Interviewer: The starting design is an 85-residue minibinder: GYSNLADFIDYAIELLYLYMDGELSAEEVLERLREAAKDSSDRAWAPIIIMVRNFGINRPLLSDSQHRAVFDQVLAVLEERRKLQ

Its target is a VOC domain-containing protein from Actinomycetes, or possibly one domain of it: MIGTLRAYALDCPDPVALAGFYAELVGGKIDDEDDEWVELVRDQGPTLAFQRVEGFRAPAWPTQDAPQQAHIDIGVTDIDAAQAQVLALGATLLEDWDGTKGWRVFADPAGHPFCLCAC

Modelled complex:
């Protein structure tokens, strides 16, 4: 083992705003001492980090023209209630749910795809 | 324009009720919010405008009951932010 997983970082236009979104979803404390690199520090799991990028362009979904490279999965107990909550917080639903999957795909406020997954 | 975030939030809530009653379209709500914020450089107002825009964008993918559920949550978020002012 060479090191520890310290953080997972998302590029975005407004780090403090995006950190606020994920703080509502998964908890943690926002460290915004540096407005170019904001951290959401959690008791369990890696830090989420949000890096300011001028002219940020969100990945496309589901096309491969500007594909996502990775995405966050968030486990929830009531996916219908969680959907209403994340949409109210500024997420966008990326596809109709077909009634058969245990997950649904959204874009966060910066446009990164993420999933809500039924536990 | 509005002079504080609490008054802007109250206006946004009023417009959202008019939208849900069929009195305004989503585009009309957004237009009125942008006009109310045009003289402000305060970044705190932008997240509210984005929230309302996304609420309208998501409508076609949702059933009536799902859209109502989102509306109830939008009100809860706005009321909580209003309390912090």
């Amino acid at each position: 083992m060479i090191g520890t997983l310290r953080a997972y970082a998302l590029d975005c236009p407004d780090p403090v705003a995006l950190a606020g979104f994920y703080a509502e979803l998964v908890g943690g404390k926002i460290d915004d001492e540096d407005d170019e690199w904001v951290e959401l520090v959690r008791d369990q799991g890696p830090t989420l980090a949000f890096q300011r990028v001028e002219g940020f362009r969100a990945p496309a979904w589901p096309t491969q023209d500007a594909p996502q490279q990775a995405h966050i999965d968030i486990g929830v107990t009531d996916i219908d209630a969680a959907q209403a909550q994340v949409l109210a917080l500024g997420a966008t639903l990326l596809e109709d749910w077909d009634g058969t999957k245990g997950w649904r795909v959204f874009a966060d406020p910066a446009g990164h795809p993420f999933c809500l997954c039924a536990c | 324009g509005y002079s504080n975030l609490a008054d802007f939030i109250d206006y946004a809530i009023e417009l959202l009720y008019l939208y849900m009653d069929g009195e305004l379209s989503a585009e009309e709500v957004l237009e009125r919010l942008r006009e109310a914020a045009k003289d402000s450089s305060d970044r705190a107002w932008a997240p509210i405008i984005i929230m309302v825009r996304n609420f309208g964008i998501n409508r076609p993918l949702l059933s009536d009951s799902q859209h109502r559920a989102v509306f109830d949550q939008v009100l809860a978020v706005l009321e909580e932010r209003r309390k912090l002012q």

How does the binder sit?

Designer: All structures and outcomes here are computed rather than measured, with each substitution's effect inferred from how the predicted interface is rated. On the binder's fourth helix, V70, Q73, V74 and V77 lie against a target helix bearing A84, Q85, L87, A88 and L89. Binder L62, in a loop, also meets target L87. The binder's third helix follows the adjoining target loop: N54 hydrogen-bonds to the backbone of target G90, N58 to that of target A91 and L93, and L61 rests on target L93.

Interviewer: Taking the best design so far as the parent each time, what does V77T do?

Designer: V77T is predicted to diminish binding. The valine rests against target L89, whereas threonine holds no lasting contact. The two have similar shapes, so the likely cost is putting a hydroxyl where a methyl group suits the neighboring leucine.

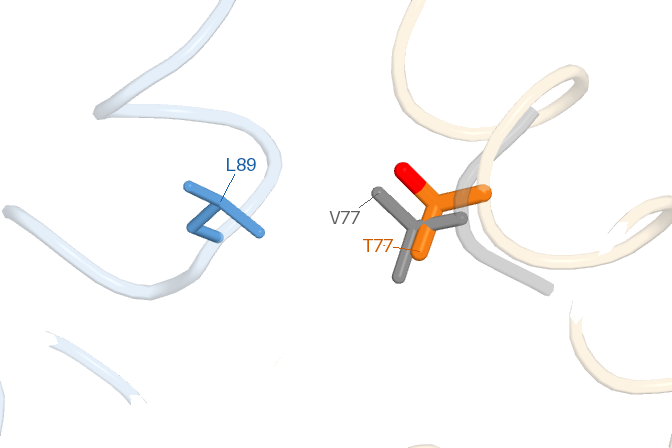
V77T beside target L89, with the old side chain in gray, the new one in orange and the target in blue. In every panel, a dashed line is a polar contact in that particular model; a bond that most other predictions lack is treated as absent in the text.

Interviewer: What about V70L, on the same helix?

Designer: V70L underperforms badly in silico. Valine fits against target A84 and L87, but with leucine the binder cannot be placed reliably. The longer side chain may not fit where the helices come close.

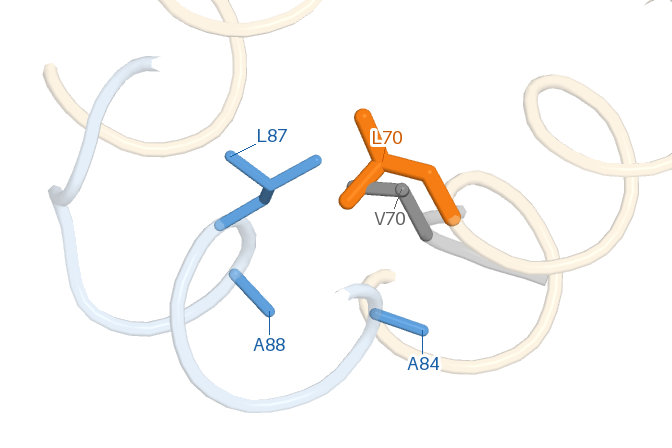
V70L with target A84, L87 and A88.

Interviewer: And Q66L?

Designer: Q66L is far inferior by the score. This fourth-helix glutamine only grazes target Q83, yet the variant has no dependable pose. So faint a contact doesn't explain so large a loss.

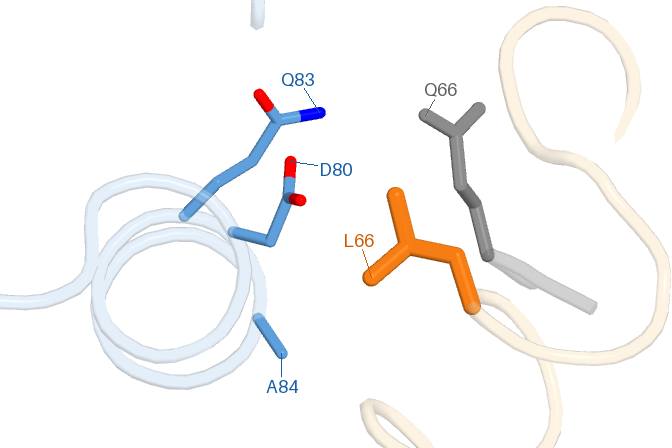
Q66L near target D80, Q83 and A84.

Interviewer: How does V70A fare?

Designer: V70A is predicted to diminish binding sharply, and the binder's placement becomes uncertain. Alanine probably leaves a gap against target A84 and L87. Since leucine also loses, this spot appears to need a particular size and shape as well as a nonpolar surface.

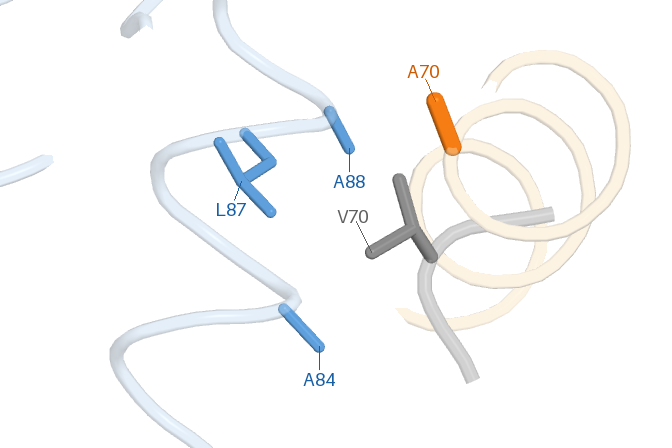
V70A facing target A84, L87 and A88.

Interviewer: What happens with V77I?

Designer: V77I outperforms the parent in silico and is carried forward. Isoleucine keeps the contact with target L89 and reaches A88 too, while binder V70 also picks up target A88. The extra carbon plausibly fills out the hydrophobic patch between the helices.

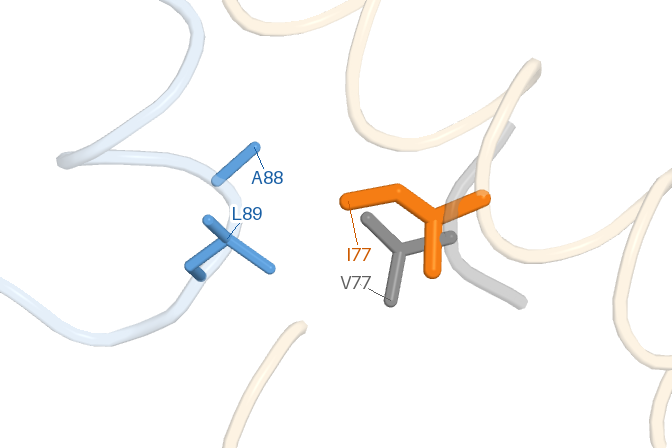
V77I alongside target A88 and L89.

Interviewer: What about L61R+Q73N+K83Q?

Designer: L61R+Q73N+K83Q is predicted to boost binding and becomes the parent. Arginine keeps leucine's contact with target L93, then adds a hydrogen bond to its backbone, packing against target E95 and a salt bridge with target D96. Binder N54 also gains contact with target T92. N73 meets target A84 and Q85 as the glutamine did, and binder position 83 has no lasting contact either way. A long, positive side chain suits this acidic loop, but the three substitutions come together, so this variant can't assign credit.

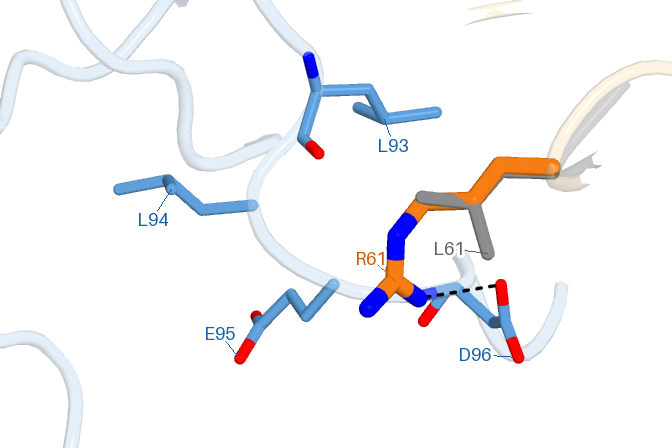
L61R with target L93, L94, E95 and D96.

Interviewer: How does I57W+N73E+I77N compare?

Designer: I57W+N73E+I77N is much inferior by the score. On the third helix, tryptophan lies against target T92, which isoleucine only brushed, and E73 still meets target A84 and Q85. However, N77 all but loses target A88 and L89, and binder R61 stops packing against target E95. A polar residue at 77 is a reasonable suspect given V77T, though its share isn't isolated.

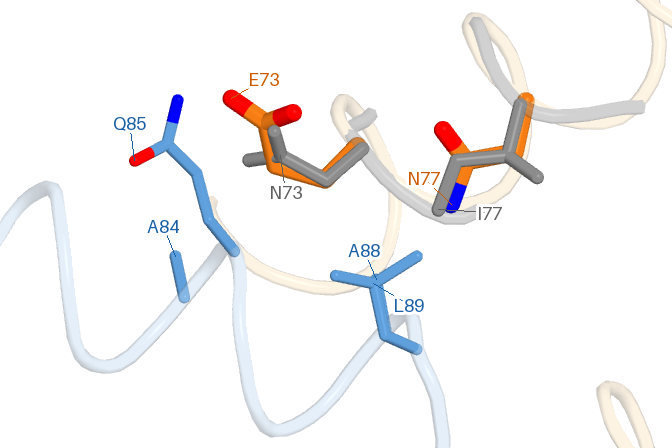
N73E and I77N with target A84, Q85, A88 and L89.

Interviewer: And R61E+L62V+N73Q?

Designer: R61E+L62V+N73Q underperforms severely in silico, with no trustworthy pose. Glutamate would bring a negative charge toward target E95 and D96, where arginine had its salt bridge, and valine may fall short of target L87. N73Q merely restores the starting residue. Either of the first two could do harm, but their effects can't be separated.

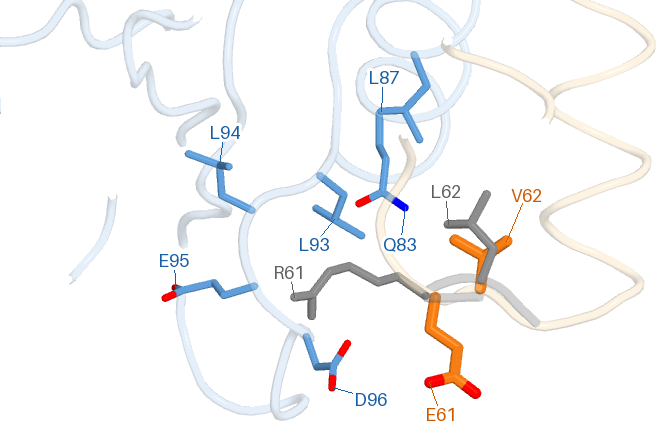
R61E and L62V, laid onto the parent's pose, with target Q83, L87 and L93 through D96.

Interviewer: What does L62T do?

Designer: L62T is predicted to diminish binding greatly. The parent's loop leucine leans on target L87, and with threonine the complex has no clear arrangement. A shorter, more polar side chain probably can't replace that leucine-to-leucine contact.

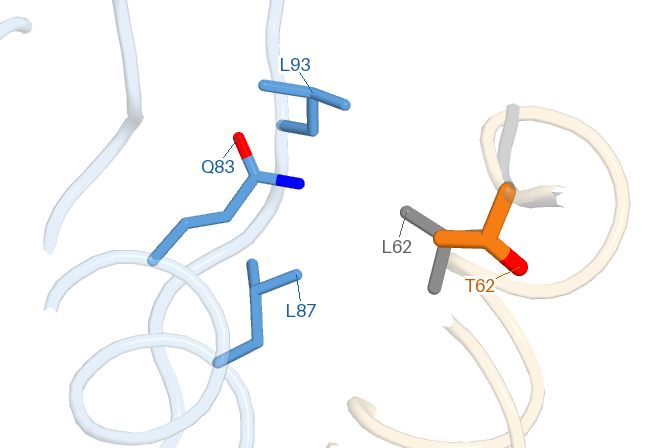
L62T, overlaid on the parent's pose, near target Q83, L87 and L93.

Interviewer: What about N58H+V70E+I77K?

Designer: By the score, N58H+V70E+I77K is far inferior, and no reliable placement emerges. It removes the asparagine that bonds to the backbone of target A91 and L93. It also puts charges where valine and isoleucine covered target A84, L87, A88 and L89. Burying charge against nonpolar groups is generally costly, but any of the three could be responsible.

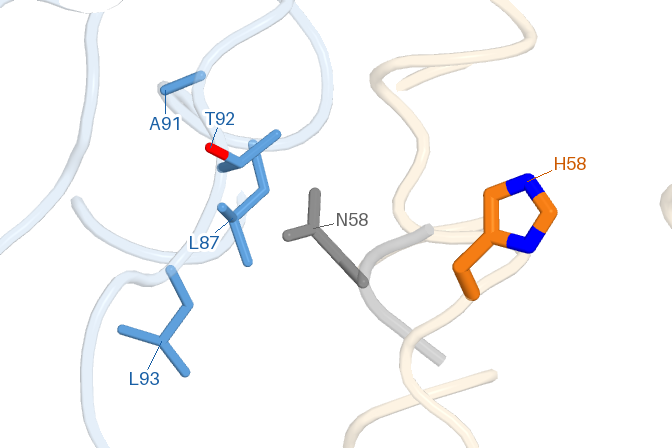
N58H, laid onto the parent's pose, with target L87, A91, T92 and L93.

Interviewer: How does R43K+M51I+A69G fare?

Designer: R43K+M51I+A69G underperforms by a wide margin in silico, leaving the pose unresolved. In the parent's third helix, R43 has no persistent contact and M51 only skims target A88, while A69 on the fourth skims target A84. These contacts don't account for the result. Glycine and β-branched isoleucine might unsettle the binder's helices, but that is conjecture.

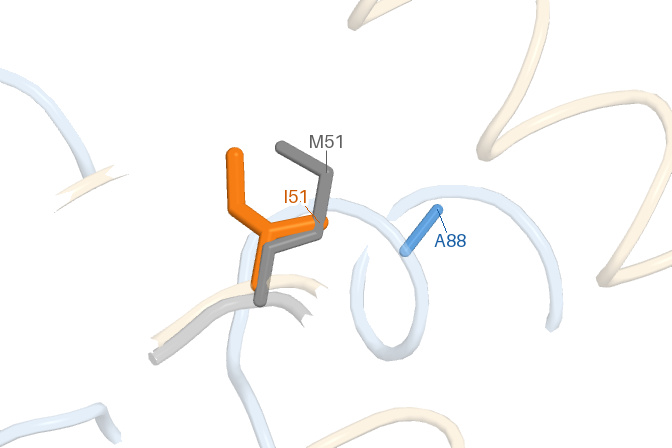
M51I, overlaid on the parent's pose, beside target A88.

Interviewer: And N58S?

Designer: N58S is predicted to diminish binding steeply. Asparagine hydrogen-bonds to the backbone of target A91 and L93 and rests against target T92, while the serine variant can't be positioned with confidence. An amide can donate and accept hydrogen bonds through separate atoms, which suits exposed loop backbone. Serine is probably too short to span the same groups.

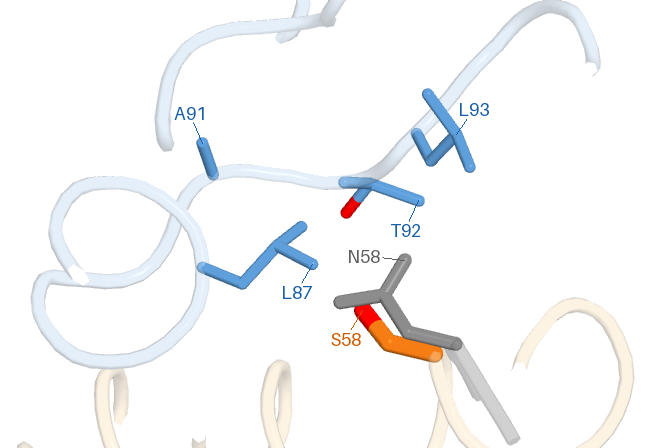
N58S with target L87, A91, T92 and L93.

Interviewer: What happens with R61F?

Designer: R61F is inferior by the score. Phenylalanine still touches target L93, but gives up the backbone hydrogen bond, the contact with target E95 and the salt bridge with target D96. This suggests that nonpolar packing supplies only part of what the position can offer.

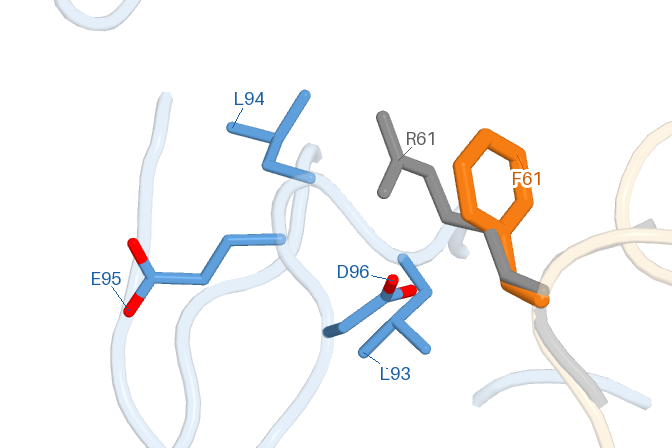
R61F beside target L93, L94, E95 and D96.

Interviewer: What about A69M+V70I+N73E?

Designer: In silico, A69M+V70I+N73E underperforms heavily and yields no credible pose. All three positions lie by target A84 in the parent, and all three side chains grow, so crowding is plausible. That would agree with V70L, although V70I can't be singled out.

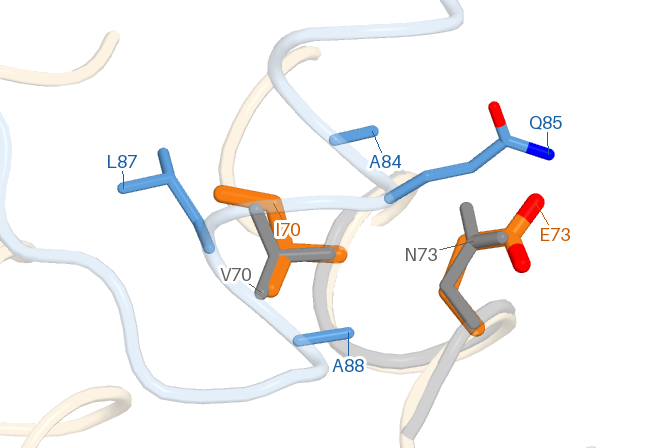
V70I and N73E with target A84, Q85, L87 and A88.

Interviewer: How does V74F compare?

Designer: V74F is superior by the score and joins the parent. Phenylalanine sits against target A88, as valine did, and binder M51 now settles against target L89. The ring may fill spare room over the small alanine and help seat the methionine.

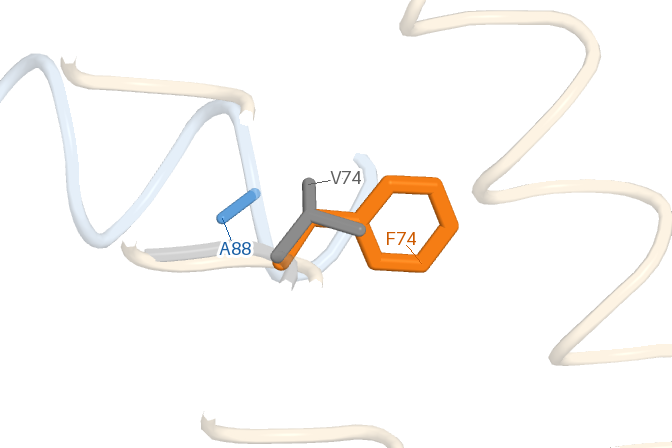
V74F next to target A88.

Interviewer: What does R61K do?

Designer: R61K performs about level with the parent in silico, so arginine stays. Lysine keeps the packing and backbone hydrogen bond at target L93 and adds a bond to the backbone of target L94, but loses the contacts with target E95 and D96. The salt bridge therefore seems replaceable. What lysine and arginine share, and phenylalanine lacks, is a flexible, positive side chain that can donate hydrogen bonds to the loop.

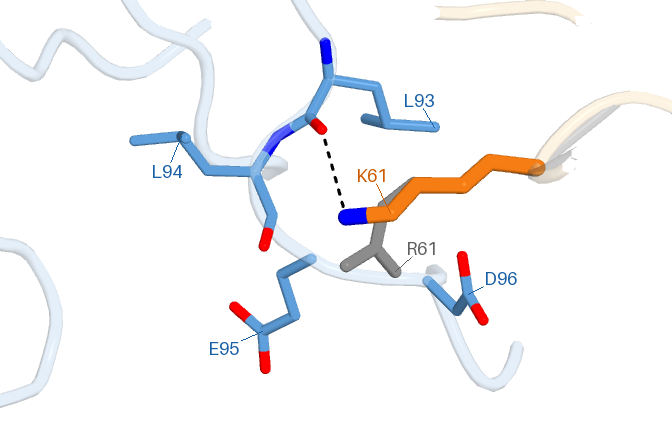
R61K with target L93, L94, E95 and D96.

Interviewer: And R43Q?

Designer: R43Q leaves predicted binding essentially unchanged and isn't kept. In the current parent, R43 forms a salt bridge with target D14 but also lies near the like charge of target R52. Glutamine makes no lasting contact, so losing an attraction and a repulsion together may roughly cancel.

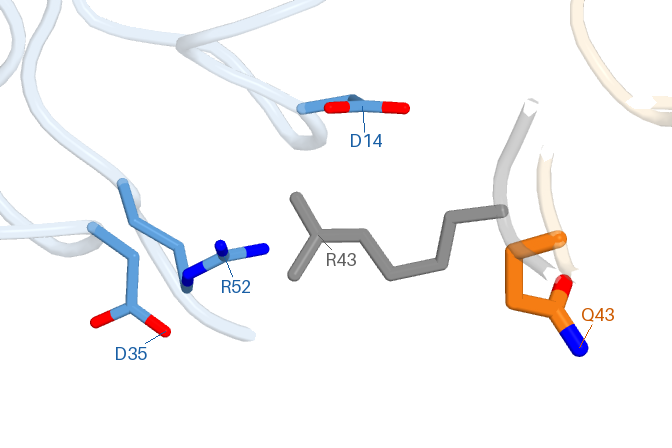
R43Q near target D14, D35 and R52.

Interviewer: Which design comes out best overall?

Designer: The one carrying L61R+Q73N+V74F+V77I+K83Q. It far outperforms the starting design in silico, and its interface is predicted with confidence. Its sequence is: GYSNLADFIDYAIELLYLYMDGELSAEEVLERLREAAKDSSDRAWAPIIIMVRNFGINRPRLSDSQHRAVFDNFLAILEERRQLQ

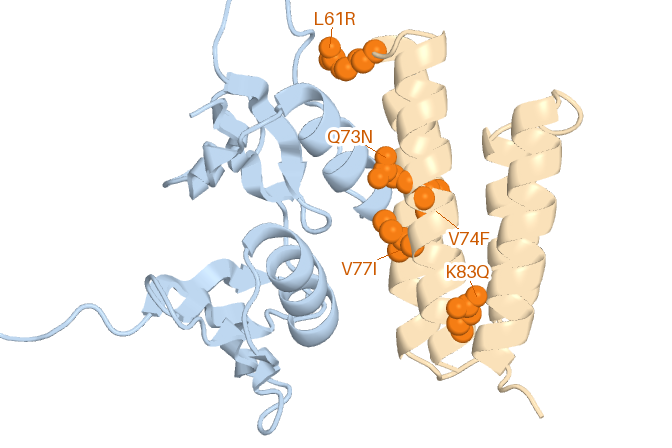
The whole final complex, with the target in pale blue, the binder in pale orange and the side chains that differ from the start as orange spheres.

Interviewer: What does this target want from a binder?

Designer: The predictions favor closely fitted nonpolar side chains against the target helix from A84 to L89. On the binder, that means leucine at 62, valine at 70, phenylalanine at 74 and isoleucine at 77. Size has to be judged site by site: 74 and 77 benefit from more bulk than valine, while 70 accepts neither leucine nor alanine.

Along the target loop from G90 to D96, they favor hydrogen bonds to the backbone, from asparagine at binder position 58 and arginine or lysine at 61. Binder N54 bonds there too, though no variant tests it, whereas the charge at binder position 43 appears dispensable.

They argue against polar residues on the hydrophobic patch, shortening N58 to serine, and a purely nonpolar residue at 61. A negative charge at 61 also looks unwise beside the target's acidic loop, though that evidence comes only from a combined variant.